Shaping a nanobody against an HTH iclR-type domain

The starting design is a nanobody (VHH) that sits on a mostly loop-formed surface of its target, an HTH iclR-type domain-containing protein from Thermoproteota. All complexes described here are models, and the binding outcomes are predicted from them, not measured.

Target sequence: MVCAKSQVLDEKGIKILKALAEFTEPATCKQISEKSGVPVKSVIGKMRALVRAGYVERPEKGKYIITDKGKEAIKK

Starting nanobody: QVQLVESGGGLVQAGGSLRLSCAASGSILPHYLMGWYRQAPGKQREVVATSYRHASPQYADSVKGRFTISRDNDKNTVDLQMNNLKPEDTADYYCRAWQWADDDYTNDYWGQGTQVTVSS

Computed backbone of the complex, before any changes:
């Protein structure tokens, strides 16, 4: 395995995950955008990759929650 | 197609405990989100507890610290342990299993419900 970071966990991806970790219930892309400072179009664009990579779970259409893998990814 | 059957409801005195169980057809629980919901007379159905596939469970504020949702993949069940029950917990309790597949929501199953009555 190459020791390069995944493109899904770029600066925007990390900001999205950190914002998601602050929610206590599933959040919409608009809510994530407001908390993360990442424009909503960028949140929408990253979300499919974040879900596919296992950092985010989609319990309902349009709503997202951080997974345990996602929480581990944003720890220092 | 998933079928869900709830059990464990009944009459209990305030302060007591009950354990609800939701048996799912087939070995499908690892692929589904699971939840317990309740509906009291004259009220809208509300979420009680959610068991995600890859995230820690979440609970309604009114039941945090008293209720615990858990999965048993060997028995293919999702249980709700209810401790320190209060009269306001009186409701019909429903199990839900759902899955989001590709760009559509196509799998959403509900049980028939089990009645819980908490007497003062």
């Amino acid at each position: 395995m190459v020791c390069a970071k995944s493109q899904v966990l770029d600066e925007k991806g990390i900001k999205i995950l950190k914002a998601l970790a602050e929610f206590t219930e599933p959040a919409t892309c608009k809510q994530i955008s407001e908390k993360s400072g990442v424009p909503v179009k960028s949140v929408i664009g990253k979300m499919r990759a974040l879900v596919r990579a296992g950092y985010v779970e989609r319990p309902e259409k349009g709503k997202y929650i951080i997974t345990d893998k996602g929480k581990e990814a944003i720890k220092k | 197609q998933v079928q869900l059957v709830e059990s464990g409801g009944g009459l209990v005195q305030a302060g007591g405990s009950l354990r609800l169980s939701c048996a799912a057809s087939g070995s499908i629980l690892p692929h589904y989100l699971m939840g317990w919901y309740r509906q009291a007379p004259g009220k809208q159905r509300e979420v009680v507890a959610t068991s995600y596939r890859h995230a820690s469970p979440q609970y309604a504020d009114s039941v945090k610290g008293r209720f615990t949702i858990s999965r048993d993949n060997d028995k293919n069940t999702v249980d709700l342990q209810m401790n320190n029950l209060k009269p306001e917990d009186t409701a019909d309790y429903y199990c839900r299993a759902w899955q989001w597949a590709d760009d559509d929501y196509t799998n959403d199953y509900w049980g028939q419900g089990t009645q819980v009555t908490v007497s003062s």

Residues are numbered sequentially along each chain, not by an antibody scheme. The binder's CDR2 lies against target Glu57 and the stretch from Ile65 to Asp68, and reaches Thr24 and Glu25. CDR1 touches target Pro59, while CDR3 covers the target loop from Arg58 to Lys61. Every mutation is in the binder, and each step is built on and compared with the best design so far.

1. The first step mutates Tyr52 to Trp and Gln58 to Asp, both in CDR2. Tyr52 rests on target Glu57, Pro59 and Ile65; Gln58 hydrogen-bonds to the backbone of target Thr24 and leans on Glu25 and Ile65. The pair is predicted to be damaging, and the variant cannot be placed reliably. The larger ring may not fit, or Asp may repel Glu25.

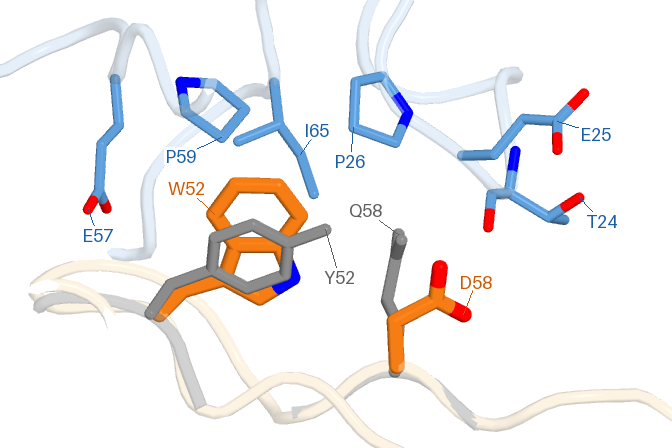
Tyr52 to Trp and Gln58 to Asp, laid onto the earlier pose near target Glu25, Pro59 and Ile65, with old side chains gray, new ones orange and target residues blue. The close-ups each come from a single predicted structure, whose polar contacts are dashed; the text counts only contacts that most of the models share.

2. Leu33 in CDR1, which lies against target Pro59, is mutated to Phe, and Ser56 in CDR2, which grazes target Asp68, to Pro. The mutations are predicted to be tolerated, without gain, and are not kept. Phe33 spreads over target Glu57, Arg58 and Pro59, while Pro56 only brushes Asp68 and Lys71. There seems to be room for a ring at 33.

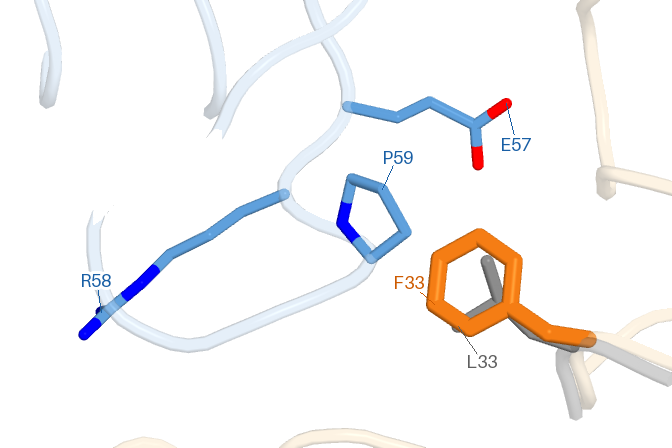
Leu33 to Phe beside target Glu57, Arg58 and Pro59.

3. Next come Leu33 to Tyr and His54 to Pro. Leu33 contacts target Pro59; His54, in CDR2, rests on target Thr67 and makes backbone hydrogen bonds with Glu57 and Asp68. This variant scores below the starting design and has no dependable binding mode. Proline lacks a backbone NH and could disrupt those bonds, though Tyr33 may also contribute.

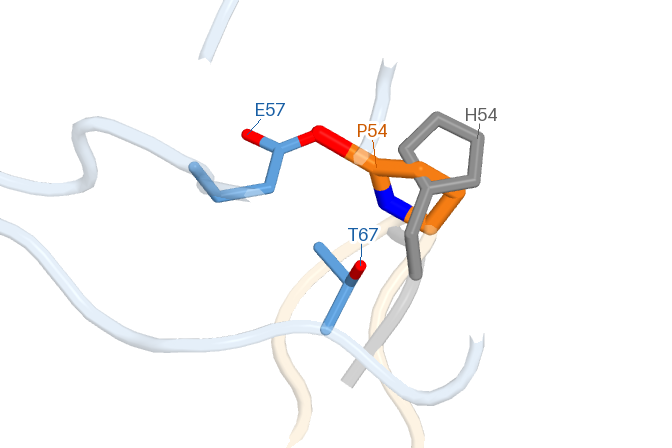
His54 to Pro beside target Glu57 and Thr67.

4. This step pairs Arg53 to Asn in CDR2 with Trp98 to Met in CDR3. Arg53 holds target Glu57 by a salt bridge and a backbone hydrogen bond, and Trp98 donates a hydrogen bond to the backbone of target Pro59. The prediction is that the pair is damaging, with the complex left uncertain. Asn cannot form the salt bridge and Met cannot replace the indole NH, so either loss might matter.

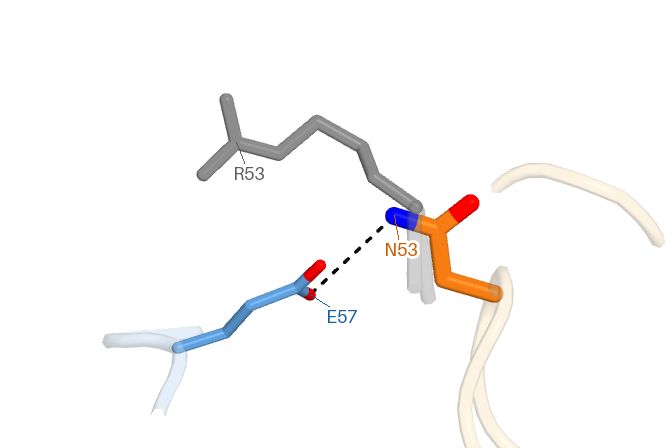
Arg53 to Asn beside target Glu57.

5. Here the only mutation is Trp98 to Gln, at the residue bonded to the backbone of target Pro59. It too scores below the starting design, and no clear placement emerges. Gln can donate a hydrogen bond, so the rigid bulk of the indole probably matters as well.

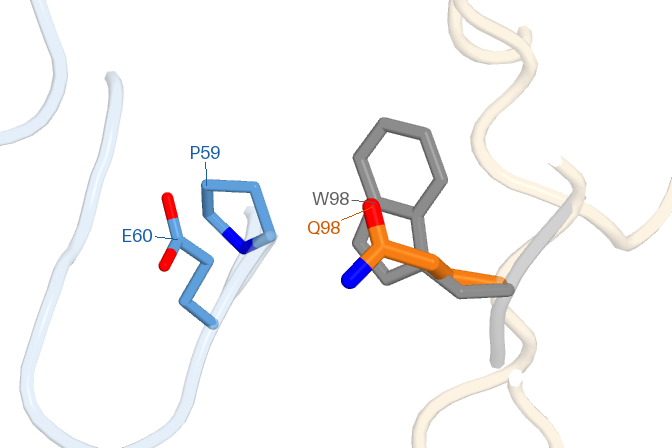
Trp98 to Gln, laid onto the earlier pose near target Pro59 and Glu60.

6. Leu33 to Glu is combined with Ala55 to Gly in CDR2. Leu33 covers target Pro59, and Ala55 lightly touches target Glu57, Ile66, Thr67 and Asp68. The combination is predicted to be damaging, and the model settles on no convincing arrangement. A carboxylate may suit neither the nonpolar Pro59 nor the acidic Glu57, and glycine may loosen the loop.

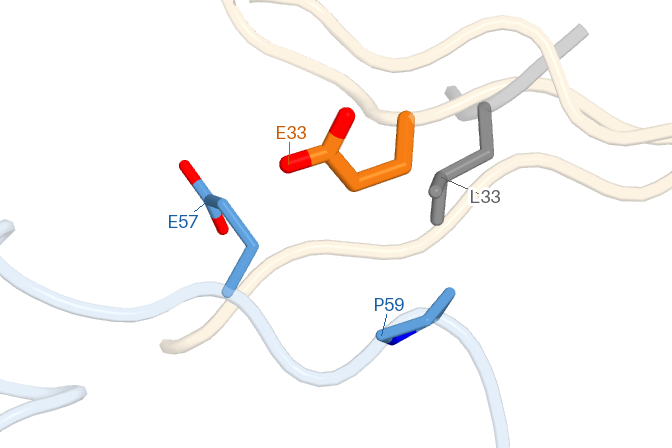
Leu33 to Glu beside target Glu57 and Pro59.

7. Leu33 to Phe returns, now with His54 to Leu. The old residues rest on target Pro59 and Thr67 respectively, with the backbone of His54 bonded to Glu57 and Asp68. The variant scores above the starting design and becomes the best design so far. Phe33 stays on Pro59, Leu54 keeps the old contacts and adds packing against Glu57, and binder Ala55 gains a backbone hydrogen bond to Glu57. CDR2 may be seated more snugly, but neither mutation is tested alone.

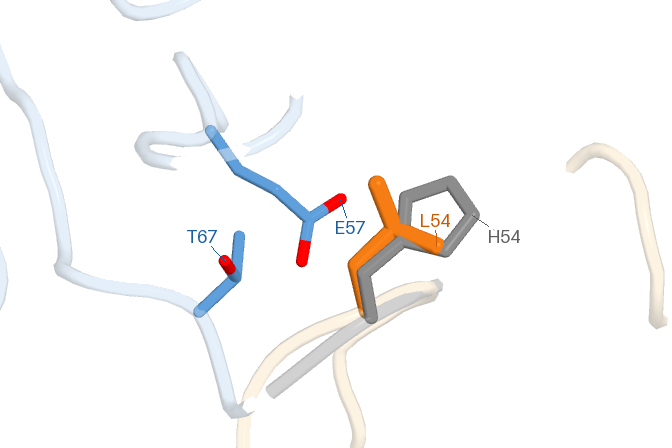
His54 to Leu beside target Glu57 and Thr67.

8. With Phe33 and Leu54 in place, the next mutation is Leu54 to Pro. The leucine lies against target Glu57 and Thr67, and its backbone bonds to Glu57 and Asp68. Proline is predicted to be severely damaging, leaving no trustworthy complex. As in step 3, the likely trouble is its missing NH and constrained backbone.

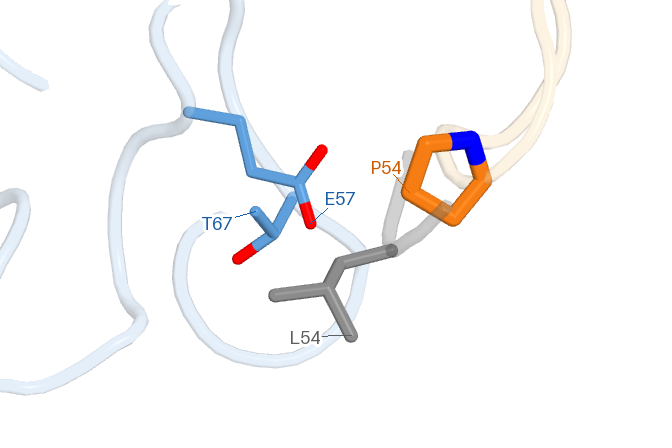
Leu54 to Pro beside target Glu57 and Thr67.

9. Now the mutations are Tyr52 to Leu and Gln58 to His. In the current model, Tyr52 contacts target Pro26, Pro59 and Ile65, while Gln58 bonds to the backbone of target Thr24 and Glu25 and touches Ile65. The variant scores far below the best design so far, and its position on the target is unresolved. Losing the flat ring at 52 is a plausible cause, although His58 may share the blame.

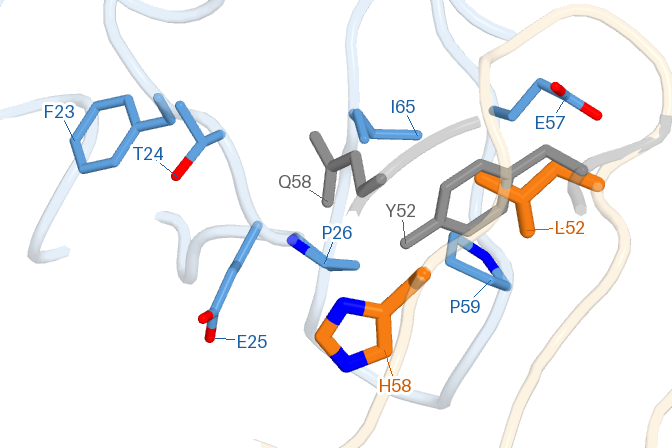
Tyr52 to Leu and Gln58 to His near target Thr24, Glu25, Pro26, Pro59 and Ile65.

10. Ala55, which sits on target Ile65 and makes a backbone hydrogen bond to Glu57, is mutated to Thr. This is predicted to be damaging. Yet Thr55 keeps both interactions and adds a hydrogen bond to Glu57, so the contacts do not explain the result. A branched side chain might strain this part of the loop.

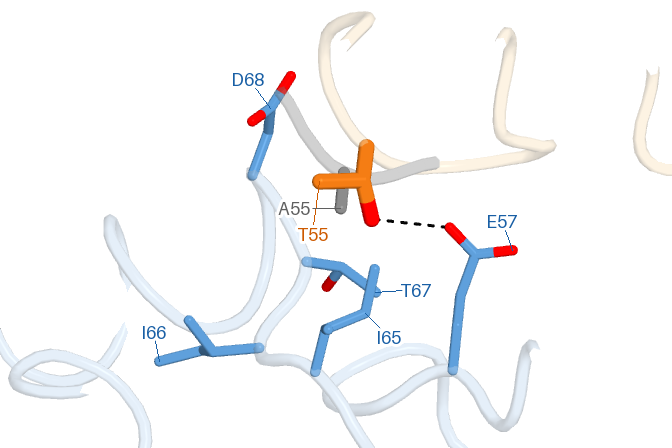
Ala55 to Thr beside target Glu57, Ile65 and Thr67.

11. Tyr52 to Lys changes the ring that lies among target Pro26, Pro59 and Ile65. The result scores far below the best design so far, with no well-defined binding mode. A flexible, charged chain probably covers this nonpolar patch poorly, even with Glu57 nearby.

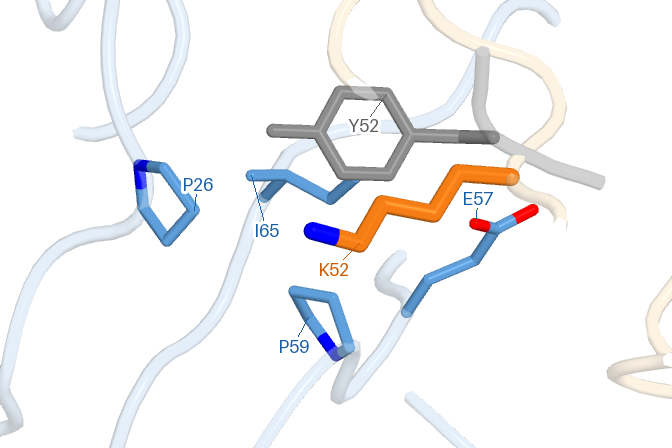
Tyr52 to Lys among target Pro26, Glu57, Pro59 and Ile65.

12. This step makes Ser56 to Arg and Gln58 to Trp. Ser56 now hydrogen-bonds to target Asp68, and Gln58 bonds to the backbone of Thr24 and Glu25 while touching Ile65. The pair is predicted to be tolerated, but brings no advance and is set aside. Arg56 forms a salt bridge with Asp68 but approaches the like-charged target Lys71, and Trp58 merely rests on Glu25. Gains and losses may cancel, and the hydrogen bonds of Gln58 appear dispensable.

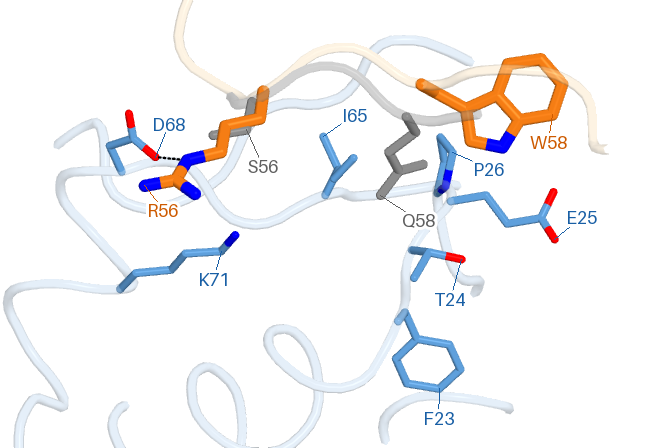
Ser56 to Arg and Gln58 to Trp near target Glu25, Asp68 and Lys71.

13. Tyr52 to Phe removes the hydroxyl from the residue contacting target Pro26, Pro59 and Ile65. The variant scores about level with the best design so far, so Tyr stays. Phe52 loses touch with Pro26 but still covers Pro59 and Ile65. Set beside step 11, this suggests that the ring matters more than the hydroxyl.

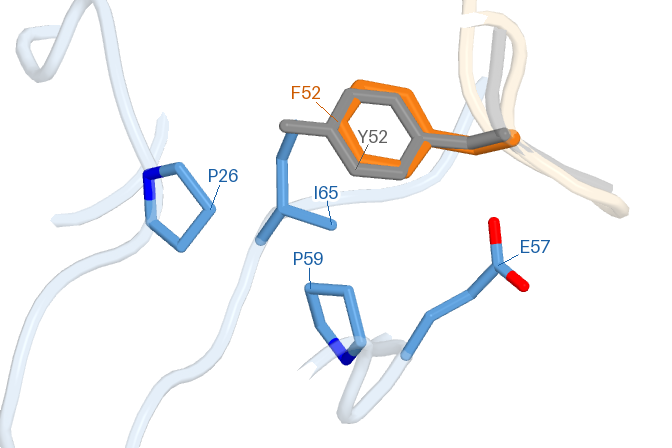
Tyr52 to Phe among target Pro26, Pro59 and Ile65.

14. In CDR3, Trp100 leans on target Arg58 and Lys61 and is mutated to Ile. The change is predicted to be advantageous and is carried forward. Ile100 lies against target Arg58 and Glu60, and binder Ala101 gains a backbone hydrogen bond to Arg58. The smaller nonpolar side chain may let the loop draw closer.

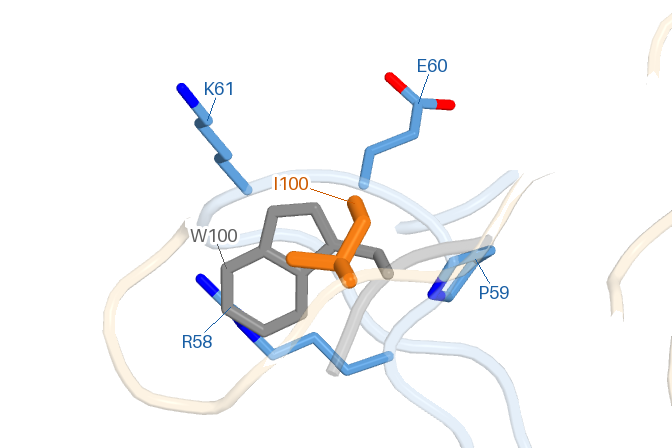
Trp100 to Ile beside target Arg58, Glu60 and Lys61.

15. Ser56 to Gln is tried with Ile100 to Arg. Ser56 bonds to target Asp68, and Ile100 contacts target Arg58 and Glu60. The variant scores below the best design so far. Gln56 keeps its bond, but Arg100 brings positive charge against Arg58. Binder Ala101 loses its hydrogen bond, and binder Asp104 loses both a salt bridge to Arg58 and contact with Lys61. Repulsion probably shifts CDR3, outweighing a new salt bridge from binder Arg96 to target Glu60, though the two mutations are not separated.

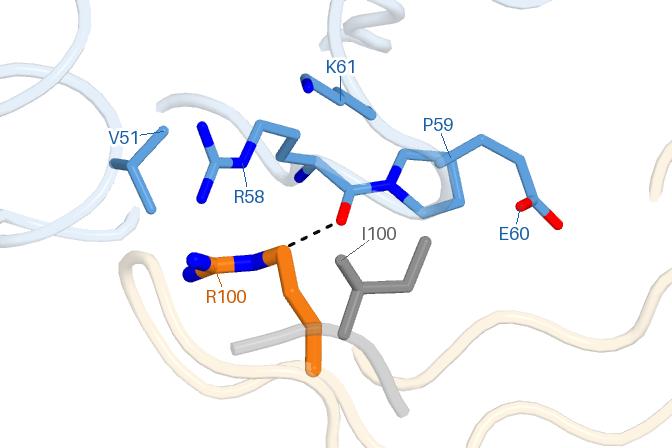
Ile100 to Arg beside target Arg58, Glu60 and Lys61.

16. The mutations here are Arg53 to Leu and Asp102 to Glu. Arg53 by now holds target Glu57 only through a backbone hydrogen bond, and Asp102 in CDR3 just skims target Arg58. Together they are predicted to be advantageous, and both are kept. Leu53 preserves the backbone bond, while Glu102 forms a salt bridge with Arg52 on a target helix. The longer reach of Glu may explain the gain, but Leu53 could contribute too.

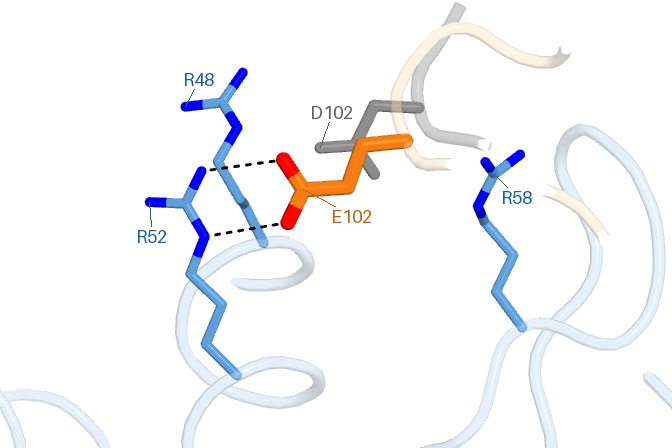
Asp102 to Glu near target Arg48, Arg52 and Arg58.

The design from step 16 is the best overall. It carries Leu33 to Phe, Arg53 to Leu, His54 to Leu, Trp100 to Ile and Asp102 to Glu, scores far above the starting design, and has a confidently modeled interface.

Final nanobody: QVQLVESGGGLVQAGGSLRLSCAASGSILPHYFMGWYRQAPGKQREVVATSYLLASPQYADSVKGRFTISRDNDKNTVDLQMNNLKPEDTADYYCRAWQIAEDDYTNDYWGQGTQVTVSS

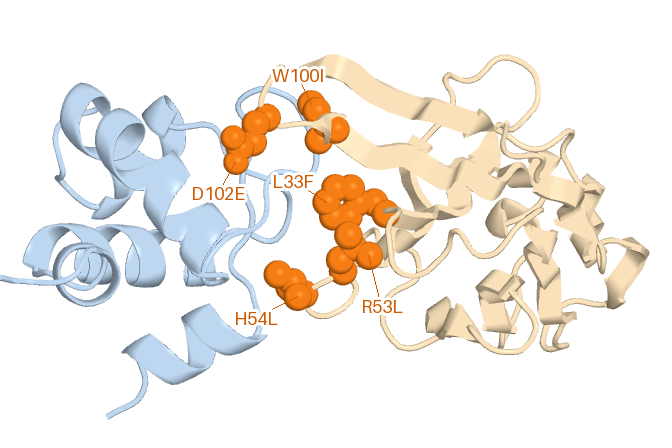
The final complex, with the target pale blue, the binder pale orange and side chains that differ from the start as orange spheres.

Against this target, the predictions favor a CDR2 backbone, from 53 to 56, that hydrogen-bonds to target Glu57 and Asp68, with Leu at 53 and 54 and a small Ala at 55. They favor nonpolar cover for target Pro59 and Ile65, supplied by Phe33 and by Tyr or Phe at 52, with Trp98 bonding to the Pro59 backbone. In CDR3 they favor a compact nonpolar residue at 100, and acidic residues at 102 and 104 facing target Arg52 and Arg58. Binder positions 56 and 58 appear more permissive.

The predictions argue against Pro at 54, Lys at 52, Thr at 55 and Gln at 98. On the weaker evidence of paired mutations, they also disfavor Trp or Leu at 52, Glu at 33, and a positive charge at 100 beside target Arg58.